# A nanobody at a histidine-bearing loop of an SprT-like domain

Histidine poses a double problem for a binding partner: its ring is a flat surface to be covered, but its nitrogens need hydrogen bonds once water is displaced. The site studied here, on an SprT-like domain-containing protein from Chlamydiota, set two histidines in a loop among hydrophobic and basic side chains. All structures and outcomes were computed, so every statement about binding is a prediction and not a measurement.

Target sequence: MKTRTIRIFPLGTTYNLLEIFDSLNQSYFKGELCLPITWFGNPLREAKRKRTLGSFHYRTQLIRIHRLLDHPHFPPYFISYIVYHEMLHSLFPPLKRGARGRRIHHSAFREKEREYQDYMLAKEWEKRHRTFGLHYGRTQ

Starting nanobody: QVQLVESGGGLVQPGRSLRLSCAASGYTSSDYLMAWYRQAPGKQRELVASILGFDFAYYADSVKGRFTISRDNGKNTVYLQMNSLKPEDTAVYYCNVFLLDYWGQGTQVTVSS

In silico complex, binder last:
Amino acid sequence: MKTRTIRIFPLGTTYNLLEIFDSLNQSYFKGELCLPITWFGNPLREAKRKRTLGSFHYRTQLIRIHRLLDHPHFPPYFISYIVYHEMLHSLFPPLKRGARGRRIHHSAFREKEREYQDYMLAKEWEKRHRTFGLHYGRTQ
Amino acid sequence: QVQLVESGGGLVQPGRSLRLSCAASGYTSSDYLMAWYRQAPGKQRELVASILGFDFAYYADSVKGRFTISRDNGKNTVYLQMNSLKPEDTAVYYCNVFLLDYWGQGTQVTVSS
């Protein structure tokens, strides 16, 4: 059985995911993360409600960012926040609901998330646009 | 199967207003990012305004405060209200559904004395 090749398309029309990743990596992770990142998604074939805008797959270490975000409508600090959020999943697996010993990881994730320079701008933008059904995915 | 028809262009004097319409046929929901672009002769097509849902809009800096993008209650028509028009707004205006690559023939807007 042949190993599957993961296709990586990080260059967009508006945003370059490699540049965003490299900038965040240098600023927040000492340049130490080595993770593949790609645009993904086919809006013609996807459910329109509760779209996943970003995800991190633990086995492949792949970050996927939905192509819907590759447009000037979305500010750079919001795209960077989504990429940063997915990078954190590589370091802090999500907590299971009700799992007692996993609350520390959830707290640590949130503390690190707030270190993002434009965290407040990104969260306020997200709140203003919540009726669009925008979501951050956490896919294994 | 989505078709976009732009209308409402014309020749107007500086300082006047025009309202462009983009009528969609086929199924187009508020889940799609709808946008107005413009292209002046010899220049690249540029984004003017976009709307996601009924009331979340983006505007290029060159048109902020003068242009308003909106969508009707039926979700089938997107409008661009253009106030305080300037000669540099002269262009062919196109509407577009992002990621579906549908473009019409455009509507000409000419702002001249």

Residues are numbered sequentially along each chain, not by an antibody convention. In the starting model, the nanobody's framework residues Tyr37 and Leu47 met target His71, while CDR2 and CDR3 lay to either side. Each variant was built on the best design so far, the incumbent, and compared with it.

## CDR2 and the surface around target His73

The first variant combined Leu52→Val/Leu99→Val. Nanobody Leu52, in CDR2, had rested on target Phe74 and Phe132, and Leu99, in CDR3, on target Pro43, Arg67 and Leu68. The prediction, in short, was worse binding. No reliable pose emerged. Valine may have lacked the reach of leucine, at either position or both.

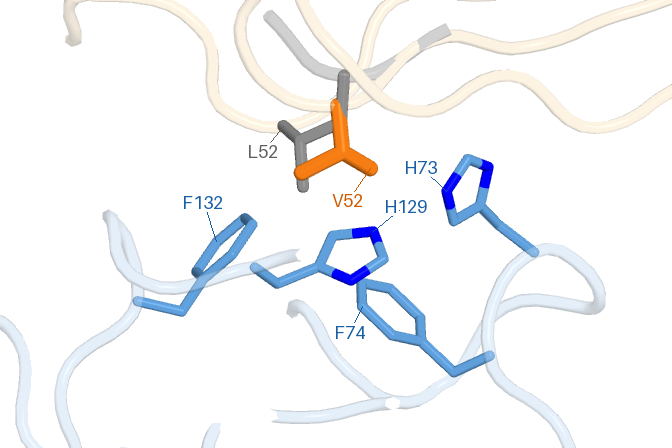
Leu52→Val beside target His73, Phe74 and Phe132, with the old side chain gray, the new one orange and target residues blue. In every panel, a dashed line is a polar contact in that particular model; the text goes by what most predictions agree on, which may be fewer bonds.

Ser50→Glu/Leu52→Phe altered the same leucine and a CDR2 serine that donated or accepted a hydrogen bond at target His73. The pair was likely a severe setback. The complex could not be placed with confidence; a long, charged glutamate may have fitted poorly in the serine's space, though the phenylalanine could have contributed.

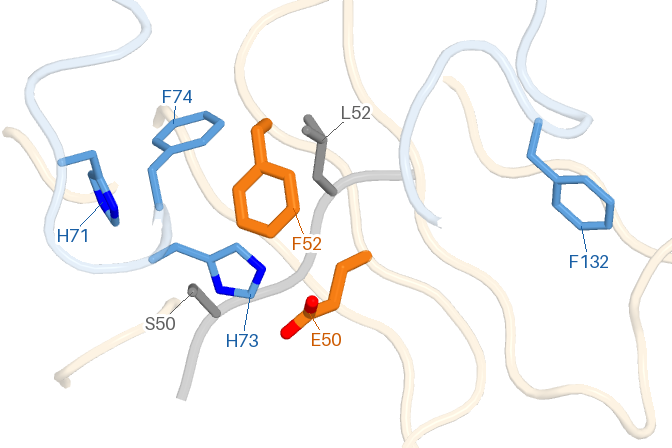
Ser50→Glu/Leu52→Phe near target His71, His73, Phe74 and Phe132.

Phe56→Tyr/Tyr58→Asp changed two CDR2 aromatics. Phe56 had lain against target Arg128, His129 and Phe132, and Tyr58 against target Pro72 and His73. Compared with the incumbent, predicted binding was far weaker, with no dependable pose. Aspartate offered little to replace a ring stacked on proline and histidine.

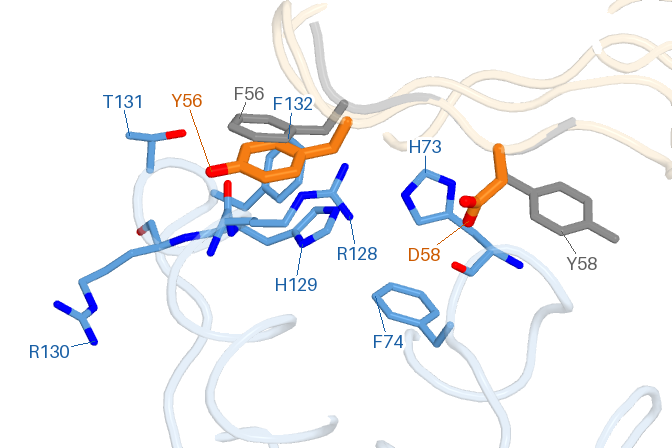
Phe56→Tyr/Tyr58→Asp, laid onto the earlier pose, near target His73, Arg128, His129 and Phe132.

Phe56→Tyr was then made alone, at the contact with target Arg128, His129 and Phe132. The complex was expected to form about as readily, and the incumbent stayed. Tyrosine kept those contacts and added a hydrogen bond to target His73 involving backbone atoms. This tolerance pointed to Tyr58→Asp as the likely cause of the preceding loss.

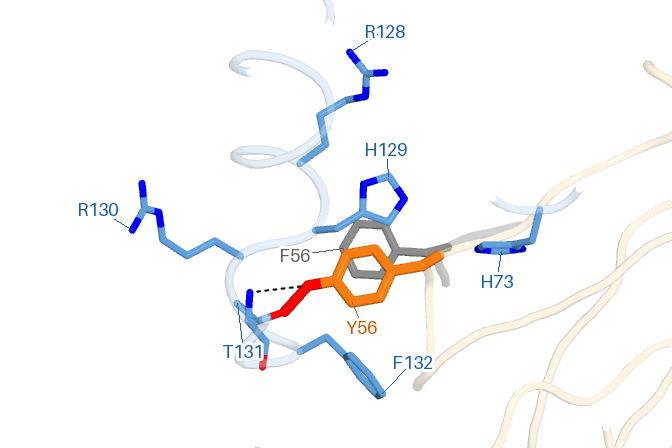
Phe56→Tyr beside target His73, Arg128, His129 and Phe132.

## The target loop from Leu68 to His73

In Tyr27→Val/Phe98→Gly, the CDR1 tyrosine had made no lasting target contact, whereas Phe98 of CDR3 had covered target Leu68, Asp70 and His71. In brief, binding was predicted to be much worse. No convincing complex remained. Glycine presumably left that surface bare, although an effect of position 27 on CDR1 shape could not be excluded.

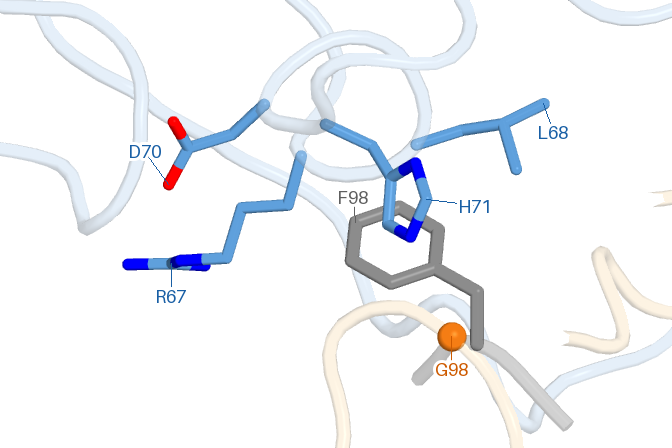
Phe98→Gly opposite target Arg67, Leu68, Asp70 and His71.

Phe56→Val/Tyr58→Asn removed both CDR2 rings, the first from around target His129 and the second from target Pro72 and His73. This was likely a major step backward, and the pose was uncertain. Even a neutral replacement for Tyr58 may have covered too little surface, but the valine's share was unresolved.

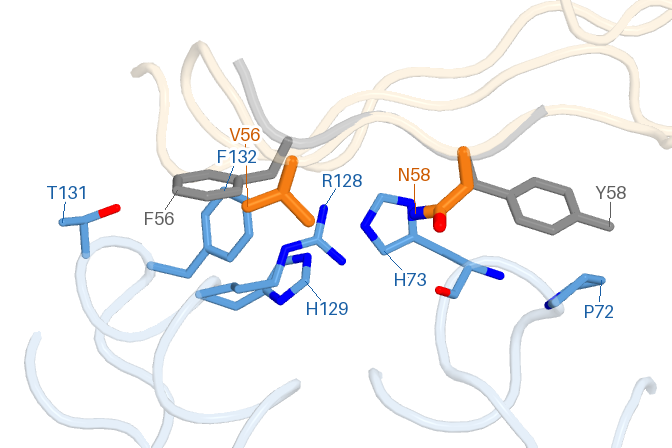
Phe56→Val/Tyr58→Asn, laid onto the earlier pose, near target Pro72, His73, His129 and Phe132.

Gly53→Val/Phe98→Met changed a CDR2 glycine that only grazed target Phe132, together with the ring on target Leu68 and His71. Against the incumbent, modelled binding was much weaker. No trustworthy arrangement was found. Valine may have strained the CDR2 turn, or flexible methionine may have substituted poorly for a flat ring.

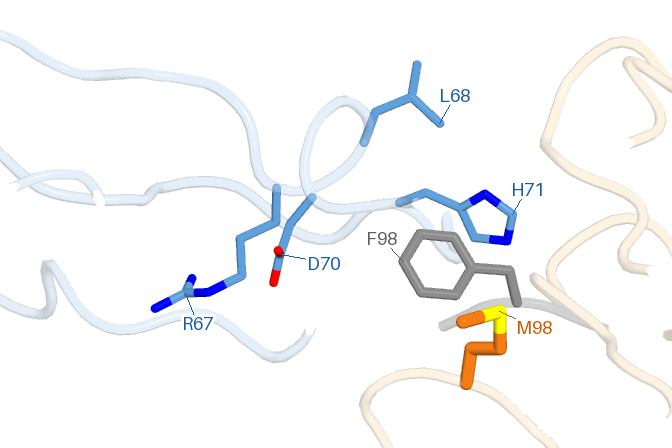
Phe98→Met beside target Arg67, Leu68, Asp70 and His71.

Leu33→Ile/Phe98→Tyr altered two neighbors of target His71; the CDR1 leucine also touched target His73. With these changes, the complex was predicted to form far less readily, and its geometry was unresolved. That such conservative changes cost so much suggested a close fit, intolerant of the shifted branch, the extra hydroxyl or both.

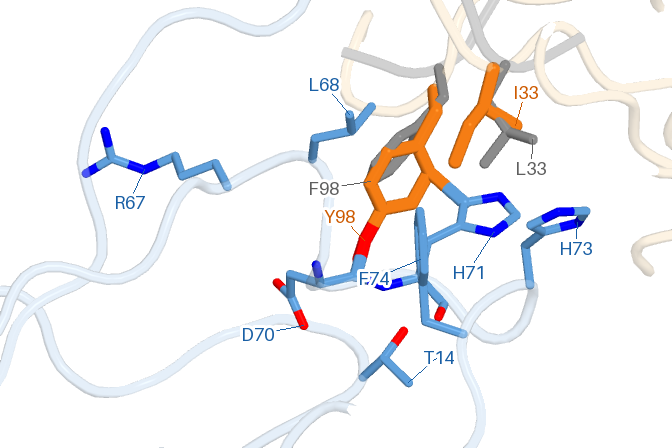
Leu33→Ile/Phe98→Tyr near target Leu68, Asp70, His71 and His73.

Phe98→Val tested the contact with target Leu68, Asp70 and His71 by itself. The short answer was that binding would likely be worse. With no credible pose to inspect, the simplest inference was that a small hydrophobic side chain could not span this surface.

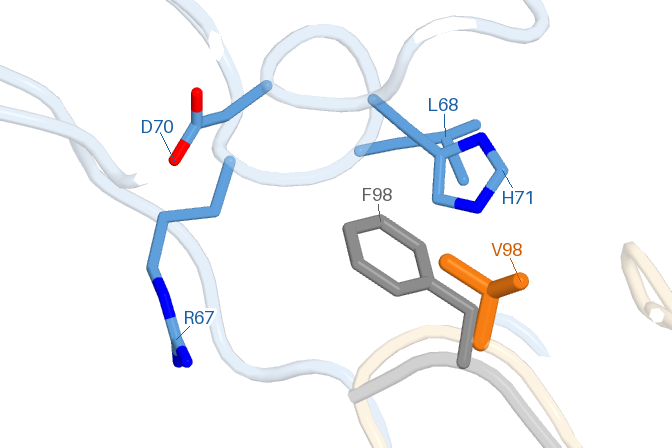
Phe98→Val facing target Arg67, Leu68, Asp70 and His71.

## Where CDR2 and CDR3 flank the loop

Leu52→Arg put a positive charge where leucine had met target Phe74 and Phe132. It was likely a large setback, and no stable placement was obtained. Arginine was probably costly to bury against these rings, with target Arg51 also in the vicinity.

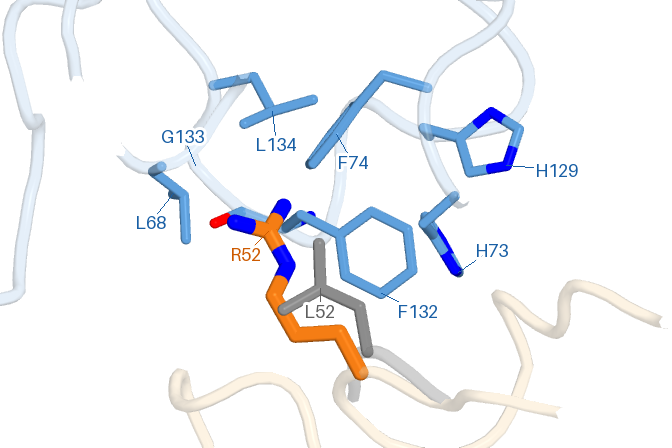
Leu52→Arg, laid onto the earlier pose, near target Leu68, Phe74, Phe132 and Leu134.

Leu52→Tyr/Phe98→His changed both that leucine and the phenylalanine over target Leu68, Asp70 and His71. Predicted binding was stronger than the incumbent's, and the variant replaced it. Tyr52 hydrogen-bonded to target Arg51 and lay against target Leu68 and Leu134. His98 still covered target Leu68 and His71 but also hydrogen-bonded to the backbone of target Arg67 and Leu68. Nanobody Phe56 meanwhile picked up target His73 and Trp125. Both new rings joined packing to a polar contact, a plausible source of the gain, though neither was tested alone.

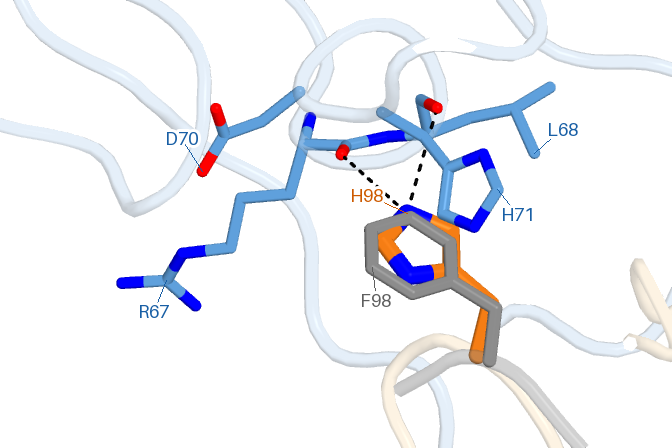
Phe98→His beside target Arg67, Leu68, Asp70 and His71.

Tyr52→Lys/His98→Asp placed charges at the new contacts with target Arg51 and the Arg67–Leu68 backbone. The complex was expected to form much less readily, and no firm pose resulted. Lysine may have been repelled by target Arg51, while aspartate could not donate a hydrogen bond to backbone carbonyls and would have sat near target Asp70.

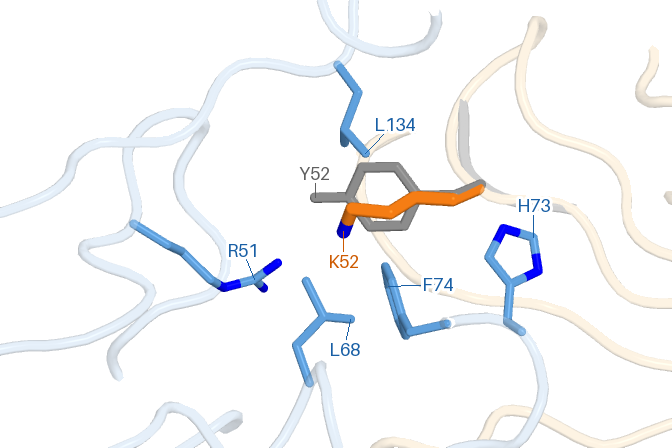
Tyr52→Lys, laid onto the earlier pose, near target Arg51, Leu68 and Leu134.

His98→Gln/Leu100→Val changed the backbone-bonding histidine and a CDR3 leucine then touching target Pro43 and Leu44. In sum, the prediction was poorer binding. Gln98 retained the packing and the bond to target Leu68 but lost that to Arg67, and Val100 reached only target Leu44. Either loss might have accounted for the decline.

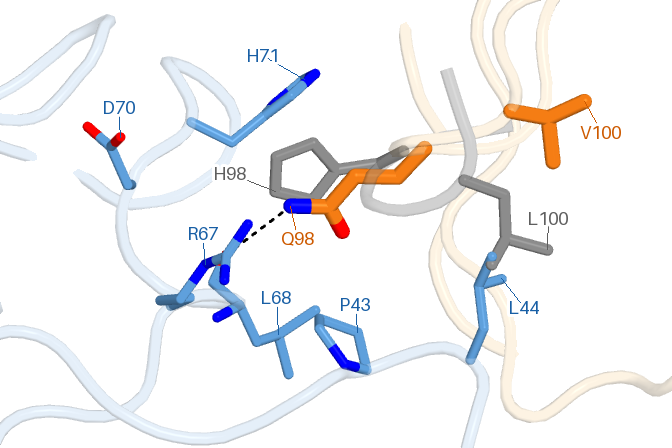
His98→Gln/Leu100→Val near target Pro43, Leu44, Arg67, Leu68 and His71.

## The faces of target His73 and His129

Phe56→Leu/Tyr58→Arg replaced the ring now resting on target His73, Trp125, His129 and Leu134, and the one on target Pro72 and His73. The combination was likely a serious setback, leaving the binding mode undefined. Like every variant lacking Tyr58, it suggested a need for that ring, although position 58 was never changed alone.

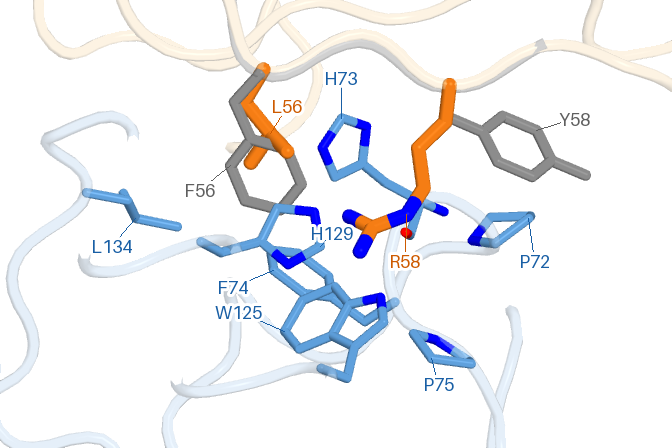
Phe56→Leu/Tyr58→Arg, laid onto the earlier pose, near target Pro72, His73, Trp125 and His129.

Ser50→Ile/Ala57→Pro altered the serine bonded to target His73 and a CDR2 alanine that just brushed it. Relative to the incumbent, computed binding was far weaker. No pose was well supported. Isoleucine could not have kept the side-chain hydrogen bond, and proline may have distorted the backbone beside Tyr58.

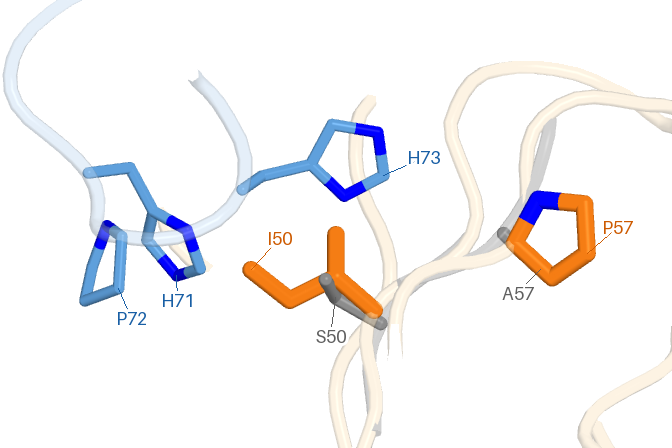
Ser50→Ile/Ala57→Pro, laid onto the earlier pose, near target His71, Pro72 and His73.

Phe56→Ser took away the ring lying on target His73, Trp125, His129 and Leu134. The complex was predicted to form more readily, and this variant became the incumbent. Ser56 hydrogen-bonded to target His73 and His129 and still touched the latter, while nanobody Leu100 lost contact with target Pro43. Satisfying the two histidines apparently outweighed the lost hydrophobic surface.

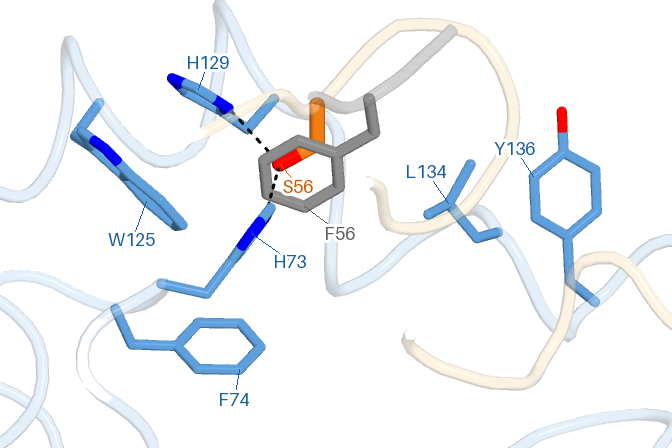
Phe56→Ser near target His73, Trp125, His129 and Leu134.

Leu33→Gln/Ala57→His changed the leucine on target His71 and His73 and the alanine at the margin of target His73 and His129. Put briefly, much worse binding was predicted, without a reliable pose. Glutamine may have covered the histidines poorly, or the larger residue at 57 may have crowded them.

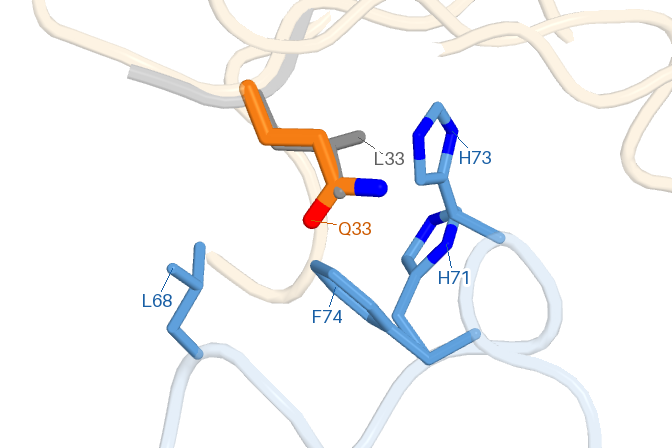
Leu33→Gln, laid onto the earlier pose, near target Leu68, His71, His73 and Phe74.

## The interface as a whole

The best design carried Leu52→Tyr/Phe56→Ser/Phe98→His. It was predicted to bind far better than the starting nanobody, with moderate confidence in the modelled interface.

Final nanobody: QVQLVESGGGLVQPGRSLRLSCAASGYTSSDYLMAWYRQAPGKQRELVASIYGFDSAYYADSVKGRFTISRDNGKNTVYLQMNSLKPEDTAVYYCNVHLLDYWGQGTQVTVSS

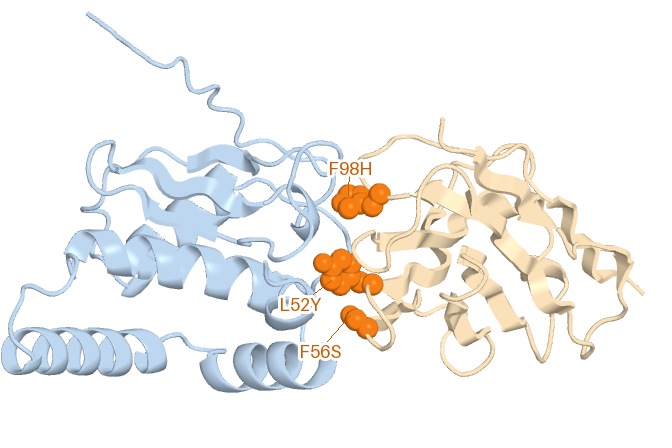
The final complex, with the target pale blue, the nanobody pale orange and the side chains that differ from the start shown as orange spheres.

The predictions favored a binder that both covered the target's His71–Pro72–His73 segment and supplied it with hydrogen bonds. Nanobody Leu33, Leu47 and Tyr58 provided the cover, and Tyr37, Ser50 and Ser56 the bonds. Position 56 needed no ring, and serine there did best, bridging target His73 and His129.

On the flanks, the models favored polar rings, gained as a pair: Tyr52 against target Arg51, Leu68 and Leu134, and His98 along the backbone of target Arg67, Leu68 and Asp70. Nanobody Leu99 and Leu100 supplied hydrophobic contact around target Pro43 and Leu44. At the edge, the backbone of nanobody Asp31 bonded to target Arg51, and Asp55 formed a salt bridge with target Arg130, though neither position was varied.

Single changes argued against arginine at nanobody position 52 and valine at 98. Paired changes, less decisively, argued against enlarging Ser50 or Ala57, replacing Leu33 or Tyr58, and shortening the CDR3 leucines. Every variant that added a charged side chain at the interface was predicted to bind much worse.